# Single and paired swaps in a nanobody against an HTH araC/xylS-type domain-containing protein

The target is an HTH araC/xylS-type domain-containing protein from Acidobacteriota, possibly one domain of it.

Target sequence: MDPRVELVINYIRKNYNRKLTLAEMAETANLSRFRFSHLFKVHTGTSPERFLTGVRLEKAKHLLETEFLTVKEVMTRVGISDASYFSRRFKEANGVTPGKCRRVSQKQ

Starting nanobody, numbered sequentially along the chain: EVQLVESGGGLVQPGGSLRLSCAASGGTSGSNAMGWFRQAPGKEREFVAAINWRSGSTAYADSVKGRFTISADNSKNTAYLQMNSLKPEDTAVYYCAKERFFYFNDWGQGTLVTVSS

Predicted starting complex, target first:
């Protein structure tokens, strides 16, 4: 893994819960936005924005499975403000809606 | 837990072809894609190709586009990488990877491909 890509991955994992722009990520790597996006995709197979969304959704699933939180509270914890966006992306990644994921996990 | 097992590596002459297979078992729910990465001696691991099982969408590194084809058989939880027109530069350990949450989280042990005359 290119050290600059690894640095940004670590940065995303520490800062996913707040607004985190492509510009900020590129700046962390000391690269332009264009060069950073290209380098990131070469090494990871995905865009920086898509990677960030993935980290947020992974944490969201974990929270829904382990905490007594509403879907809205989980969204806030992972830095996603748009409920429709969250529901759609979560279902895309997990095959079920956040609400269904919460209900199944809390029956146990 | 996900287990990924690569096969099909070997020695092949330049211009030749190989087909790699990656069989996935365990914890496969929620996954949308499988991919291949490679690591040449002394180099960083790099992306090669990916396929999304739901959409059938594919992506390729520029260095392999037109020569490599990724496909999947969902009934067997298996992804394939057909490698044609092989070059010495393609010599590497090829790793299968499984995508969760829009990035690759799970990795196989790798299969060696050597392209040499």
């Amino acid at each position: 893994m290119d050290p600059r890509v690894e640095l940004v991955i670590n940065y995303i994992r520490k800062n996913y819960n707040r607004k985190l722009t492509l510009a900020e990520m590129a700046e962390t790597a000391n690269l332009s936005r264009f060069r950073f996006s290209h380098l990131f995709k070469v090494h990871t197979g995905t865009s920086p924005e898509r990677f960030l969304t993935g980290v947020r959704l992974e944490k969201a699933k974990h929270l829904l499975e382990t905490e007594f939180l509403t879907v809205k509270e989980v969204m806030t914890r992972v830095g996603i403000s748009d409920a429709s966006y969250f529901s759609r992306r979560f279902k895309e990644a997990n095959g079920v809606t956040p609400g269904k994921c919460r209900r199944v996990s809390q029956k146990q | 837990e996900v287990q990924l097992v690569e096969s099909g590596g070997g020695l092949v002459q330049p211009g030749g072809s190989l087909r790699l297979s990656c069989a996935a078992s365990g914890g496969t729910s929620g996954s949308n894609a499988m991919g291949w990465f490679r690591q040449a001696p002394g180099k960083e691991r790099e992306f090669v190709a990916a396929i999304n099982w739901r959409s059938g969408s594919t992506a390729y590194a520029d260095s392999v586009k037109g020569r490599f084809t990724i496909s999947a058989d969902n009934s067997k939880n298996t992804a394939y990488l057909q490698m044609n027109s092989l070059k010495p530069e393609d010599t590497a350990v090829y790793y299968c990877a499984k995508e969760r949450f829009f990035y690759f989280n799970d990795w196989g042990q790798g299969t060696l491909v050597t392209v040499s005359s």

The structures and binding effects described here are all calculated; none has been measured in an experiment.

## 1. S31->D

The first round takes the starting nanobody as the template and makes one swap in CDR1, S31->D. It is predicted to leave the stability of the complex about where it was, so the template does not change. S31 has no steady contact with the target. D31 gains a hydrogen bond to A93 of the target, but this runs from backbone to backbone. The new carboxylate itself makes no listed contact, which probably explains why so little changes.

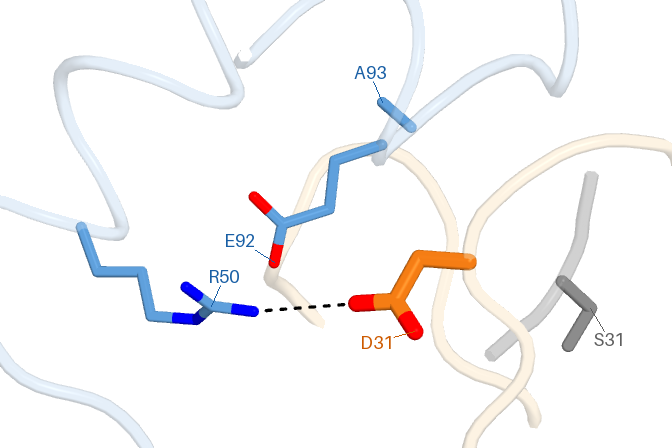
Close-up of S31->D with target residues R50, E92 and A93, the old binder laid onto the new pose; the old side chain is gray, the new one orange and the target blue. Each close-up shows one of several predicted models, with close polar atoms joined by dashes; some don't hold up in repeat predictions, and the text doesn't count them.

## 2. R54->P + F102->L

This round joins a CDR2 swap, R54->P, to a CDR3 swap, F102->L. The pair is predicted to destabilize the complex strongly, and the template is kept. R54 only grazes K91, E92 and G95 of the target. F102 does far more, packing against R50, T53, G54, L57, R89, E92 and A93. Neither replacement settles into a reliable modelled position. Leucine is smaller than phenylalanine and lacks its flat ring, so lost packing is a likely cause, but the two swaps are not separated here.

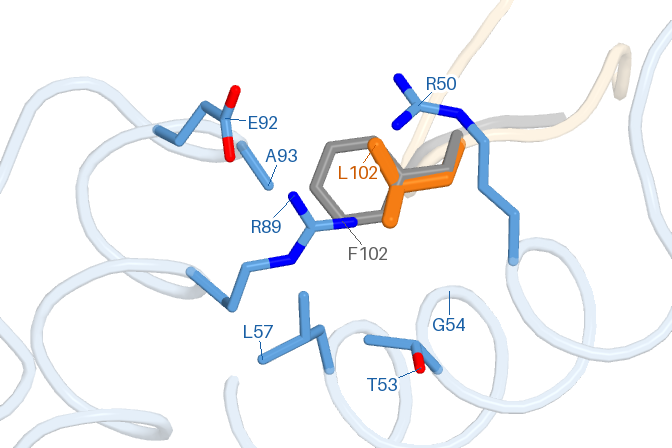
Close-up of F102->L with target residues R50, T53, G54, L57, R89, E92 and A93.

## 3. G30->S + N32->R

Two CDR1 swaps come together, G30->S and N32->R. The double variant is predicted to bind more weakly than the template, which stays in place. In the template, G30 lies lightly against A93 and N94 of the target, while the side chain of N32 hydrogen-bonds to the backbone of E92. The model cannot place S30 or R32 with confidence. Losing the N32 hydrogen bond may contribute, though the round cannot say which swap matters more.

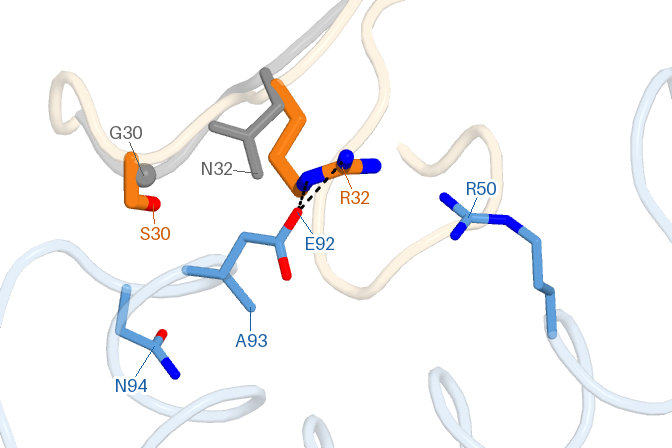
Close-up of G30->S and N32->R with target residues R50, E92, A93 and N94.

## 4. F101->N

The next swap is in CDR3, F101->N. The variant is predicted to bind far more weakly, so the template carries on unaltered. F101 packs against G54, L57, E58, K61 and A93 of the target, a broad contact for one side chain. N101 has no trustworthy pose. Asparagine is smaller and polar, and it probably cannot replace the nonpolar surface that the phenylalanine ring buries here.

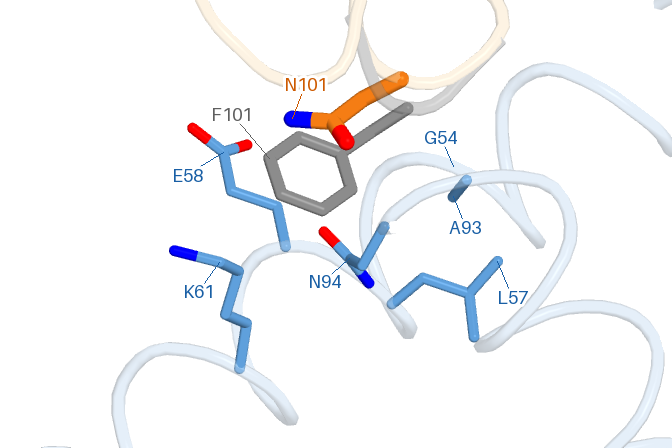
Close-up of F101->N with target residues G54, L57, E58, K61, A93 and N94.

## 5. N32->D

Position 32 in CDR1 returns, now alone, as N32->D. The swap is predicted to destabilize the complex, and the template remains the same. N32 offers a neutral side chain that hydrogen-bonds to the backbone of E92 in the target. Aspartate is almost the same size but negatively charged, and its position is not modelled confidently. Repulsion from the nearby acidic E92 is a plausible reason for the loss.

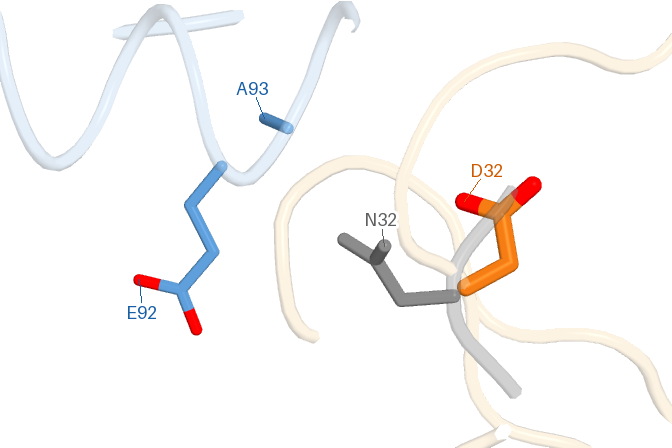
Close-up of N32->D with target residues E92 and A93.

## 6. S31->D + N105->R

S31->D comes back, this time paired with the CDR3 swap N105->R. Together they are predicted to stabilize the complex by a large margin, and the double variant becomes the new template. N105 has no steady target contact, whereas R105 forms a salt bridge with E58 of the target. A second salt bridge also appears, between the binder's unchanged E99 and the target's R50. D31 makes no steady contact in this pose. Since S31->D alone changes almost nothing in round 1, the gain probably depends on N105->R and its opposite charge to E58, although some cooperation between the swaps cannot be excluded.

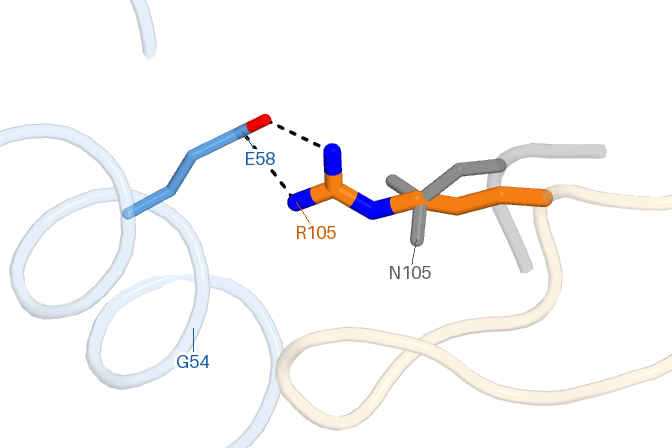
Close-up of N105->R with target residues G54 and E58.

## 7. F102->R

With D31 and R105 now in the template, the swap is F102->R in CDR3. It is predicted to bind far more weakly and is not carried forward. F102 still packs across R50, T53, G54, L57, R89, E92 and A93 of the target, and R102 finds no dependable pose there. The lost aromatic ring is replaced by a positive charge in a site that already holds the target's R50 and R89, so repulsion likely adds to the lost packing.

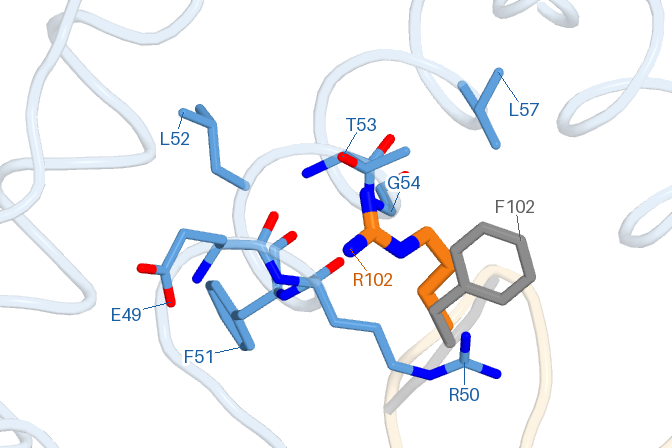
Close-up of F102->R with target residues E49, R50, F51, L52, T53, G54 and L57, the variant laid onto the earlier design's pose.

## 8. Y103->I

One CDR3 residue changes, Y103->I. The variant is predicted to bind more tightly, and it replaces the template. In the starting design Y103 packs on F51, G54 and V55 of the target and hydrogen-bonds to E58, but in the current template only the packing on F51 remains. I103 packs on both F51 and G54. A wholly nonpolar side chain probably suits this spot better once the tyrosine hydroxyl no longer has its partner.

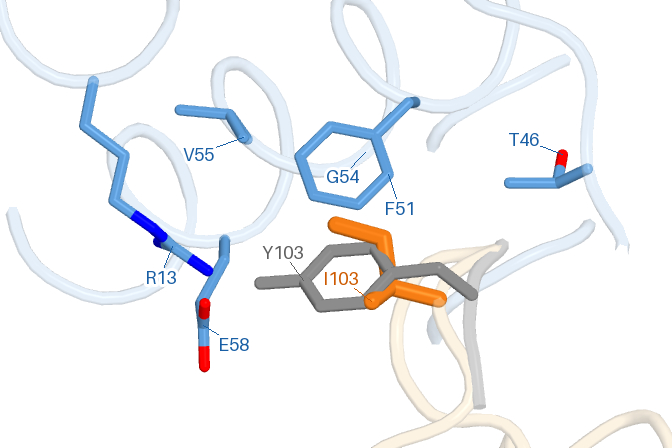
Close-up of Y103->I with target residues R13, T46, F51, G54, V55 and E58.

## 9. E99->P

The swap is E99->P, at the start of CDR3. It is predicted to destabilize the complex severely, so the template with I103 stays. In this template's pose E99 touches R50 of the target only lightly, a weaker contact than the salt bridge seen in round 6. P99 is not placed with any confidence. Proline has no charge to offer R50, and the loss of that attraction is a likely part of the result.

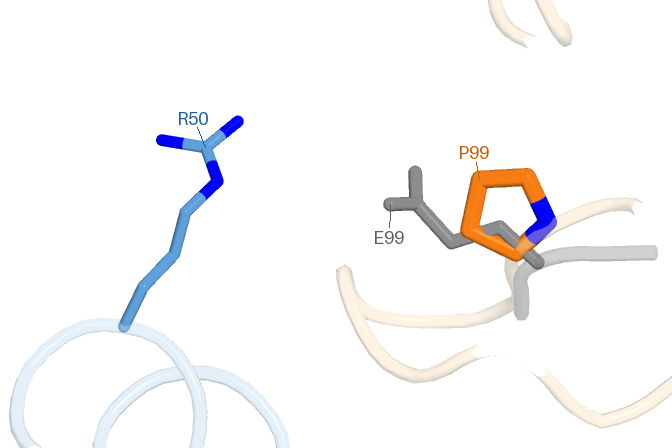
Close-up of E99->P with target residue R50.

## 10. N32->R

N32->R is now tried without a partner. The complex is predicted to be much less stable, and the swap is dropped. N32 makes slight contact with E92 and A93 of the target in this template. R32 does pack on A93, but its positive charge also sits close to that of the target's R50. Repulsion between the two arginines probably outweighs the added packing. With round 5, this means that neither a positive nor a negative charge is predicted to improve on the neutral asparagine.

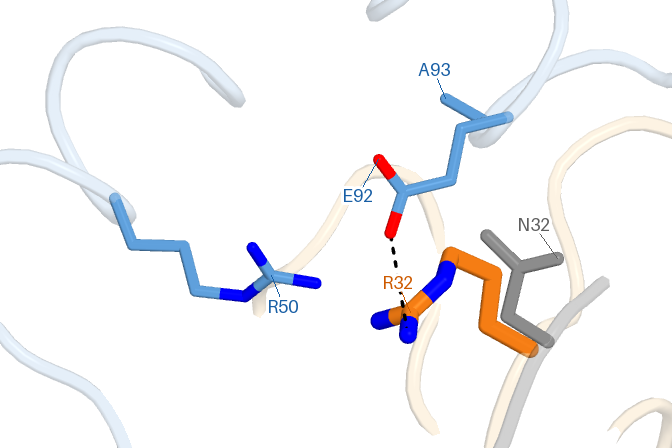
Close-up of N32->R with target residues R50, E92 and A93.

## 11. R105->M

This round revisits one of the carried-forward residues with R105->M in CDR3. The variant is predicted to bind far more weakly, and R105 stays in the template. R105 forms a salt bridge with E58 of the target while lying near the like-charged R13. Methionine is long but uncharged, and its pose is unreliable. The result suggests that attraction to E58 is worth more than any relief from R13.

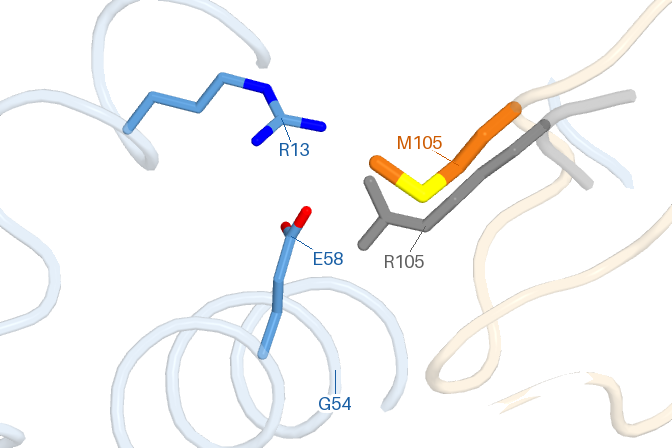
Close-up of R105->M with target residues R13, G54 and E58.

## 12. A33->Y

In CDR1, A33->Y replaces a small side chain with a large aromatic one. It is predicted to stabilize the complex, and Y33 joins the template. A33 has no steady contact with the target, and Y33 only brushes R50. Elsewhere, the binder's D31 now packs on E92. These contacts are too slight to account for the improvement, so its cause remains open.

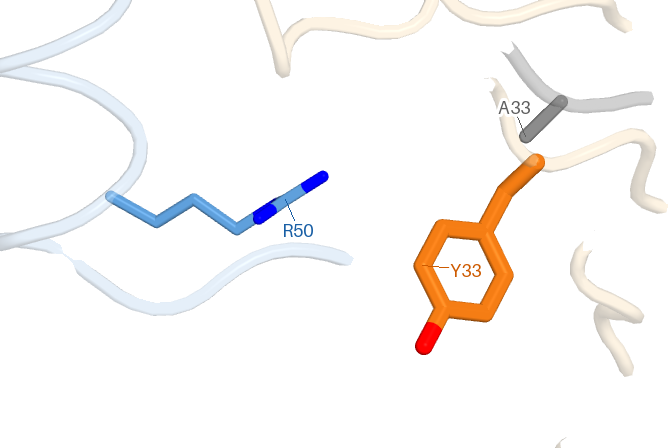
Close-up of A33->Y with target residue R50.

## 13. F101->E

F101 is tested again, now as F101->E. The outcome is a large predicted loss of binding, and the template is retained. F101 packs on G54, L57, E58, K61, A93 and N94 of the target. E101 has no confident position. K61 could in principle attract a glutamate, but E58 would repel it, and a charged chain is probably a poor substitute for a ring in a site built on packing.

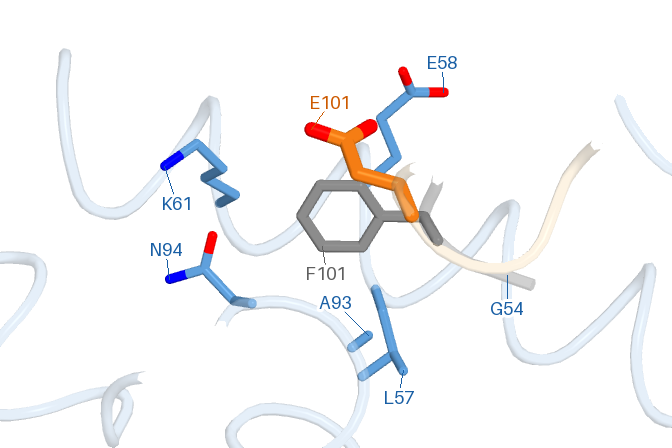
Close-up of F101->E with target residues G54, L57, E58, K61, A93 and N94, the variant laid onto the earlier design's pose.

## 14. E99->W

E99->W puts a large aromatic side chain at the start of CDR3. It is predicted to weaken binding greatly, and E99 is kept. In the present template E99 forms a full salt bridge with R50 of the target. The model gives W99 no settled pose. Tryptophan brings bulk and aromatic surface but no negative charge, so the lost pairing with R50 is again the likely problem, as with proline in round 9.

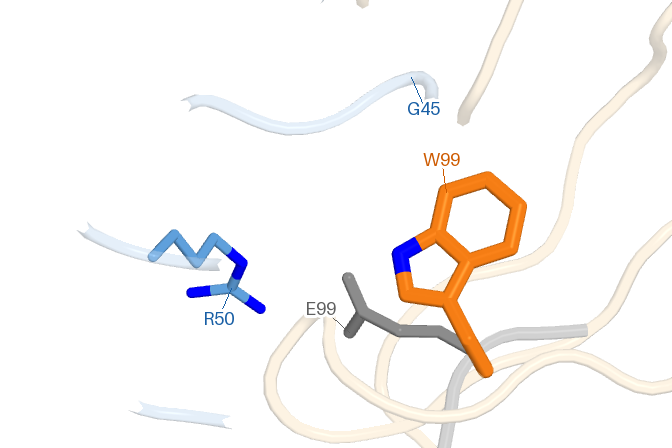
Close-up of E99->W with target residues G45 and R50, the variant laid onto the earlier design's pose.

## 15. Y33->P + E99->H

Two swaps fall near the same target residue, Y33->P in CDR1 and E99->H in CDR3. The pair is predicted to destabilize the complex strongly, and neither swap is kept. Y33 only skims R50 of the target, while E99 holds it in a salt bridge. Neither P33 nor H99 is confidently placed. Histidine cannot supply the negative charge that R50 meets in the template, which may be enough to explain the loss; the share due to Y33->P is unknown.

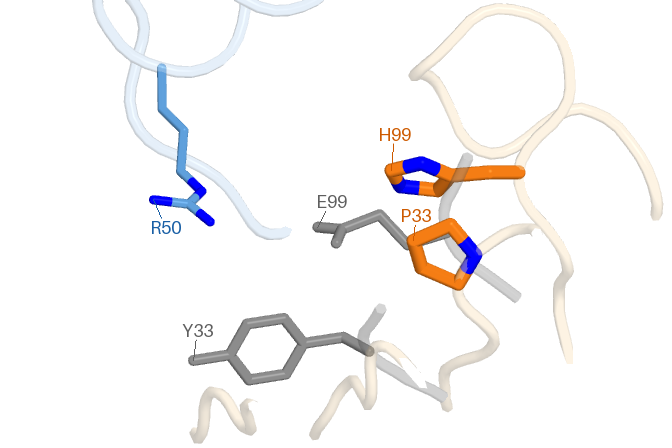
Close-up of Y33->P and E99->H with target residue R50.

## 16. D31->V + F104->S

This round combines D31->V in CDR1 with F104->S in CDR3. The double variant is predicted to bind far more weakly, leaving the template as it is. D31 packs on E92 of the target and shares a backbone-to-backbone hydrogen bond with it, despite the like charges. F104 packs on G45. Neither new residue has a dependable pose. Serine is small and polar, so lost packing on G45 is one possible cause, but the swaps cannot be told apart.

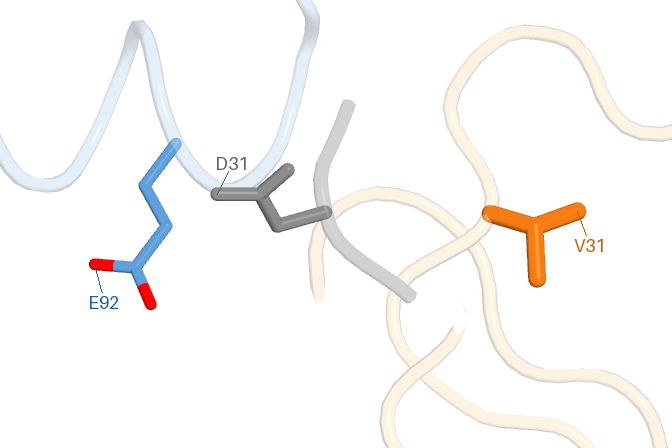
Close-up of D31->V with target residue E92, the variant laid onto the earlier design's pose.

## 17. F101->L

F101->L keeps the site nonpolar but removes the ring. The variant is predicted to bind more weakly, a plain loss rather than a large one, and F101 remains. Whereas F101 packs on G54, L57, E58, K61, A93 and N94 of the target, L101 packs on E58 alone. The smaller side chain probably covers too little of the surface. Its milder penalty than asparagine or glutamate suggests that nonpolar character helps here, but that the ring helps more.

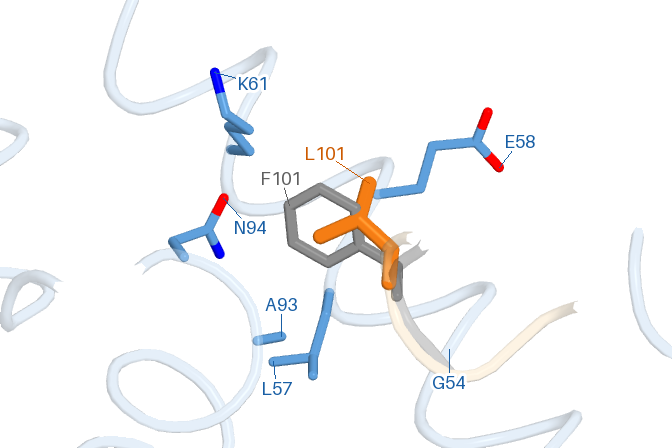
Close-up of F101->L with target residues G54, L57, E58, K61, A93 and N94.

## 18. F104->A + R105->L

Neighbouring CDR3 residues change together, F104->A and R105->L. The complex is predicted to be far less stable, and the template holds. F104 packs on G45 of the target, and R105 keeps its salt bridge with E58 near the like-charged R13. Neither A104 nor L105 is modelled reliably. Leucine, like methionine in round 11, cannot pair with E58, so that loss probably matters; what F104->A adds is unresolved.

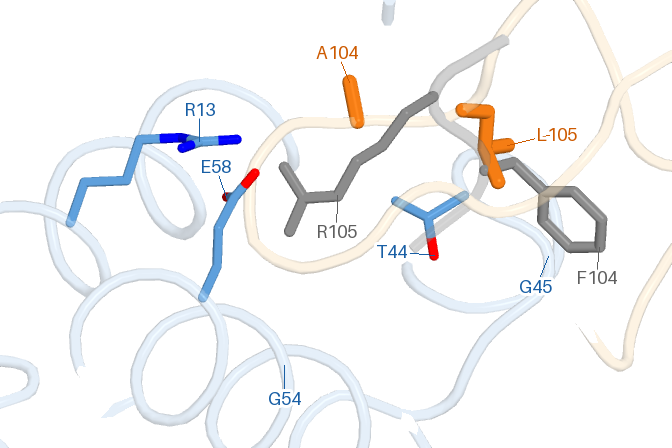
Close-up of F104->A and R105->L with target residues R13, T44, G45, G54 and E58, the variant laid onto the earlier design's pose.

## 19. G30->L + I103->L

The swaps are G30->L in CDR1 and I103->L in CDR3. The pair is predicted to bind far more weakly, and the template is unchanged. G30 lies lightly against K91, E92, A93, N94 and G95 of the target, while I103 packs on F51 and G54. Neither leucine has a confident pose. Position 30 may have little room for a bulky side chain, but the round does not show which swap does the damage.

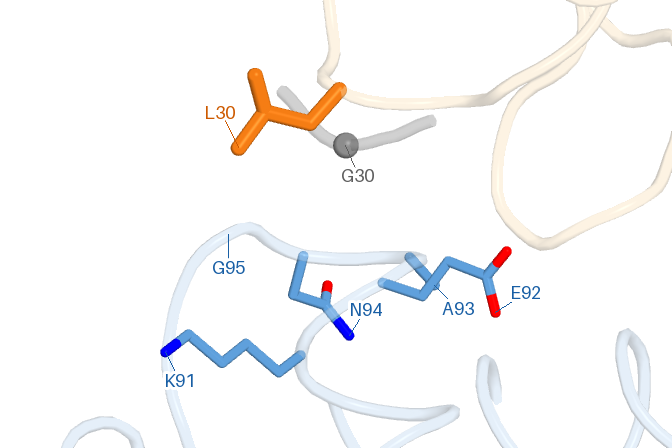
Close-up of G30->L with target residues K91, E92, A93, N94 and G95.

## The best design

The best design overall is the template left standing after round 19. It carries S31->D, A33->Y, Y103->I and N105->R, and is predicted to bind far more tightly than the starting nanobody.

Final design: EVQLVESGGGLVQPGGSLRLSCAASGGTSGDNYMGWFRQAPGKEREFVAAINWRSGSTAYADSVKGRFTISADNSKNTAYLQMNSLKPEDTAVYYCAKERFFIFRDWGQGTLVTVSS

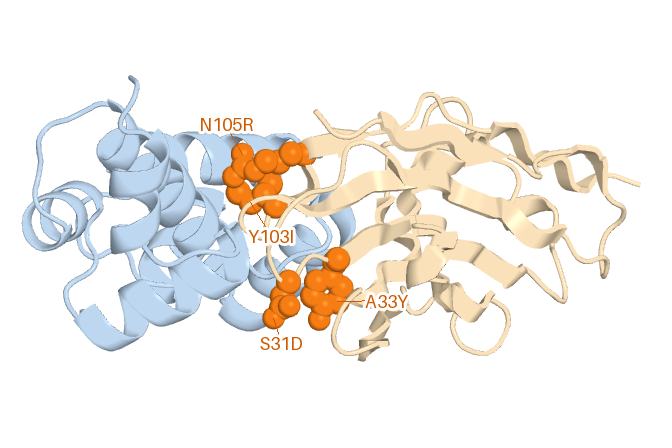
The whole final complex, with the target in pale blue, the binder in pale orange and the side chains that differ from the start as orange spheres.

## What this target wants from a binder

The predictions favor a CDR3 that combines aromatic packing with well-placed charge. Position 101 wants phenylalanine against G54, L57, E58, K61, A93 and N94 of the target: leucine is predicted to cost binding, and asparagine or glutamate to cost much more. Position 102 also favors phenylalanine. Arginine alone fails badly there in the predictions, while the evidence against leucine comes only from a paired round.

Charge matters on either side of this aromatic pair. An acidic residue at 99 suits R50, and every replacement tried is predicted to be much worse, although histidine is tested only alongside Y33->P. A basic residue at 105 suits E58, and uncharged methionine is strongly disfavored. Position 103 favors isoleucine over tyrosine; leucine there remains unresolved.

In CDR1, position 32 favors a small, neutral, polar asparagine, and charge of either sign is best avoided. Tyrosine at 33 is predicted to help for reasons the contacts do not show. Aspartate at 31 is close to neutral by itself. Glycine at 30 and phenylalanine at 104 are best left alone, but only paired swaps test them. The framework residues F37, E44 and F47 also touch the target in the final model, around M1 and V42 to G45, and since no round changes them, their importance is untested.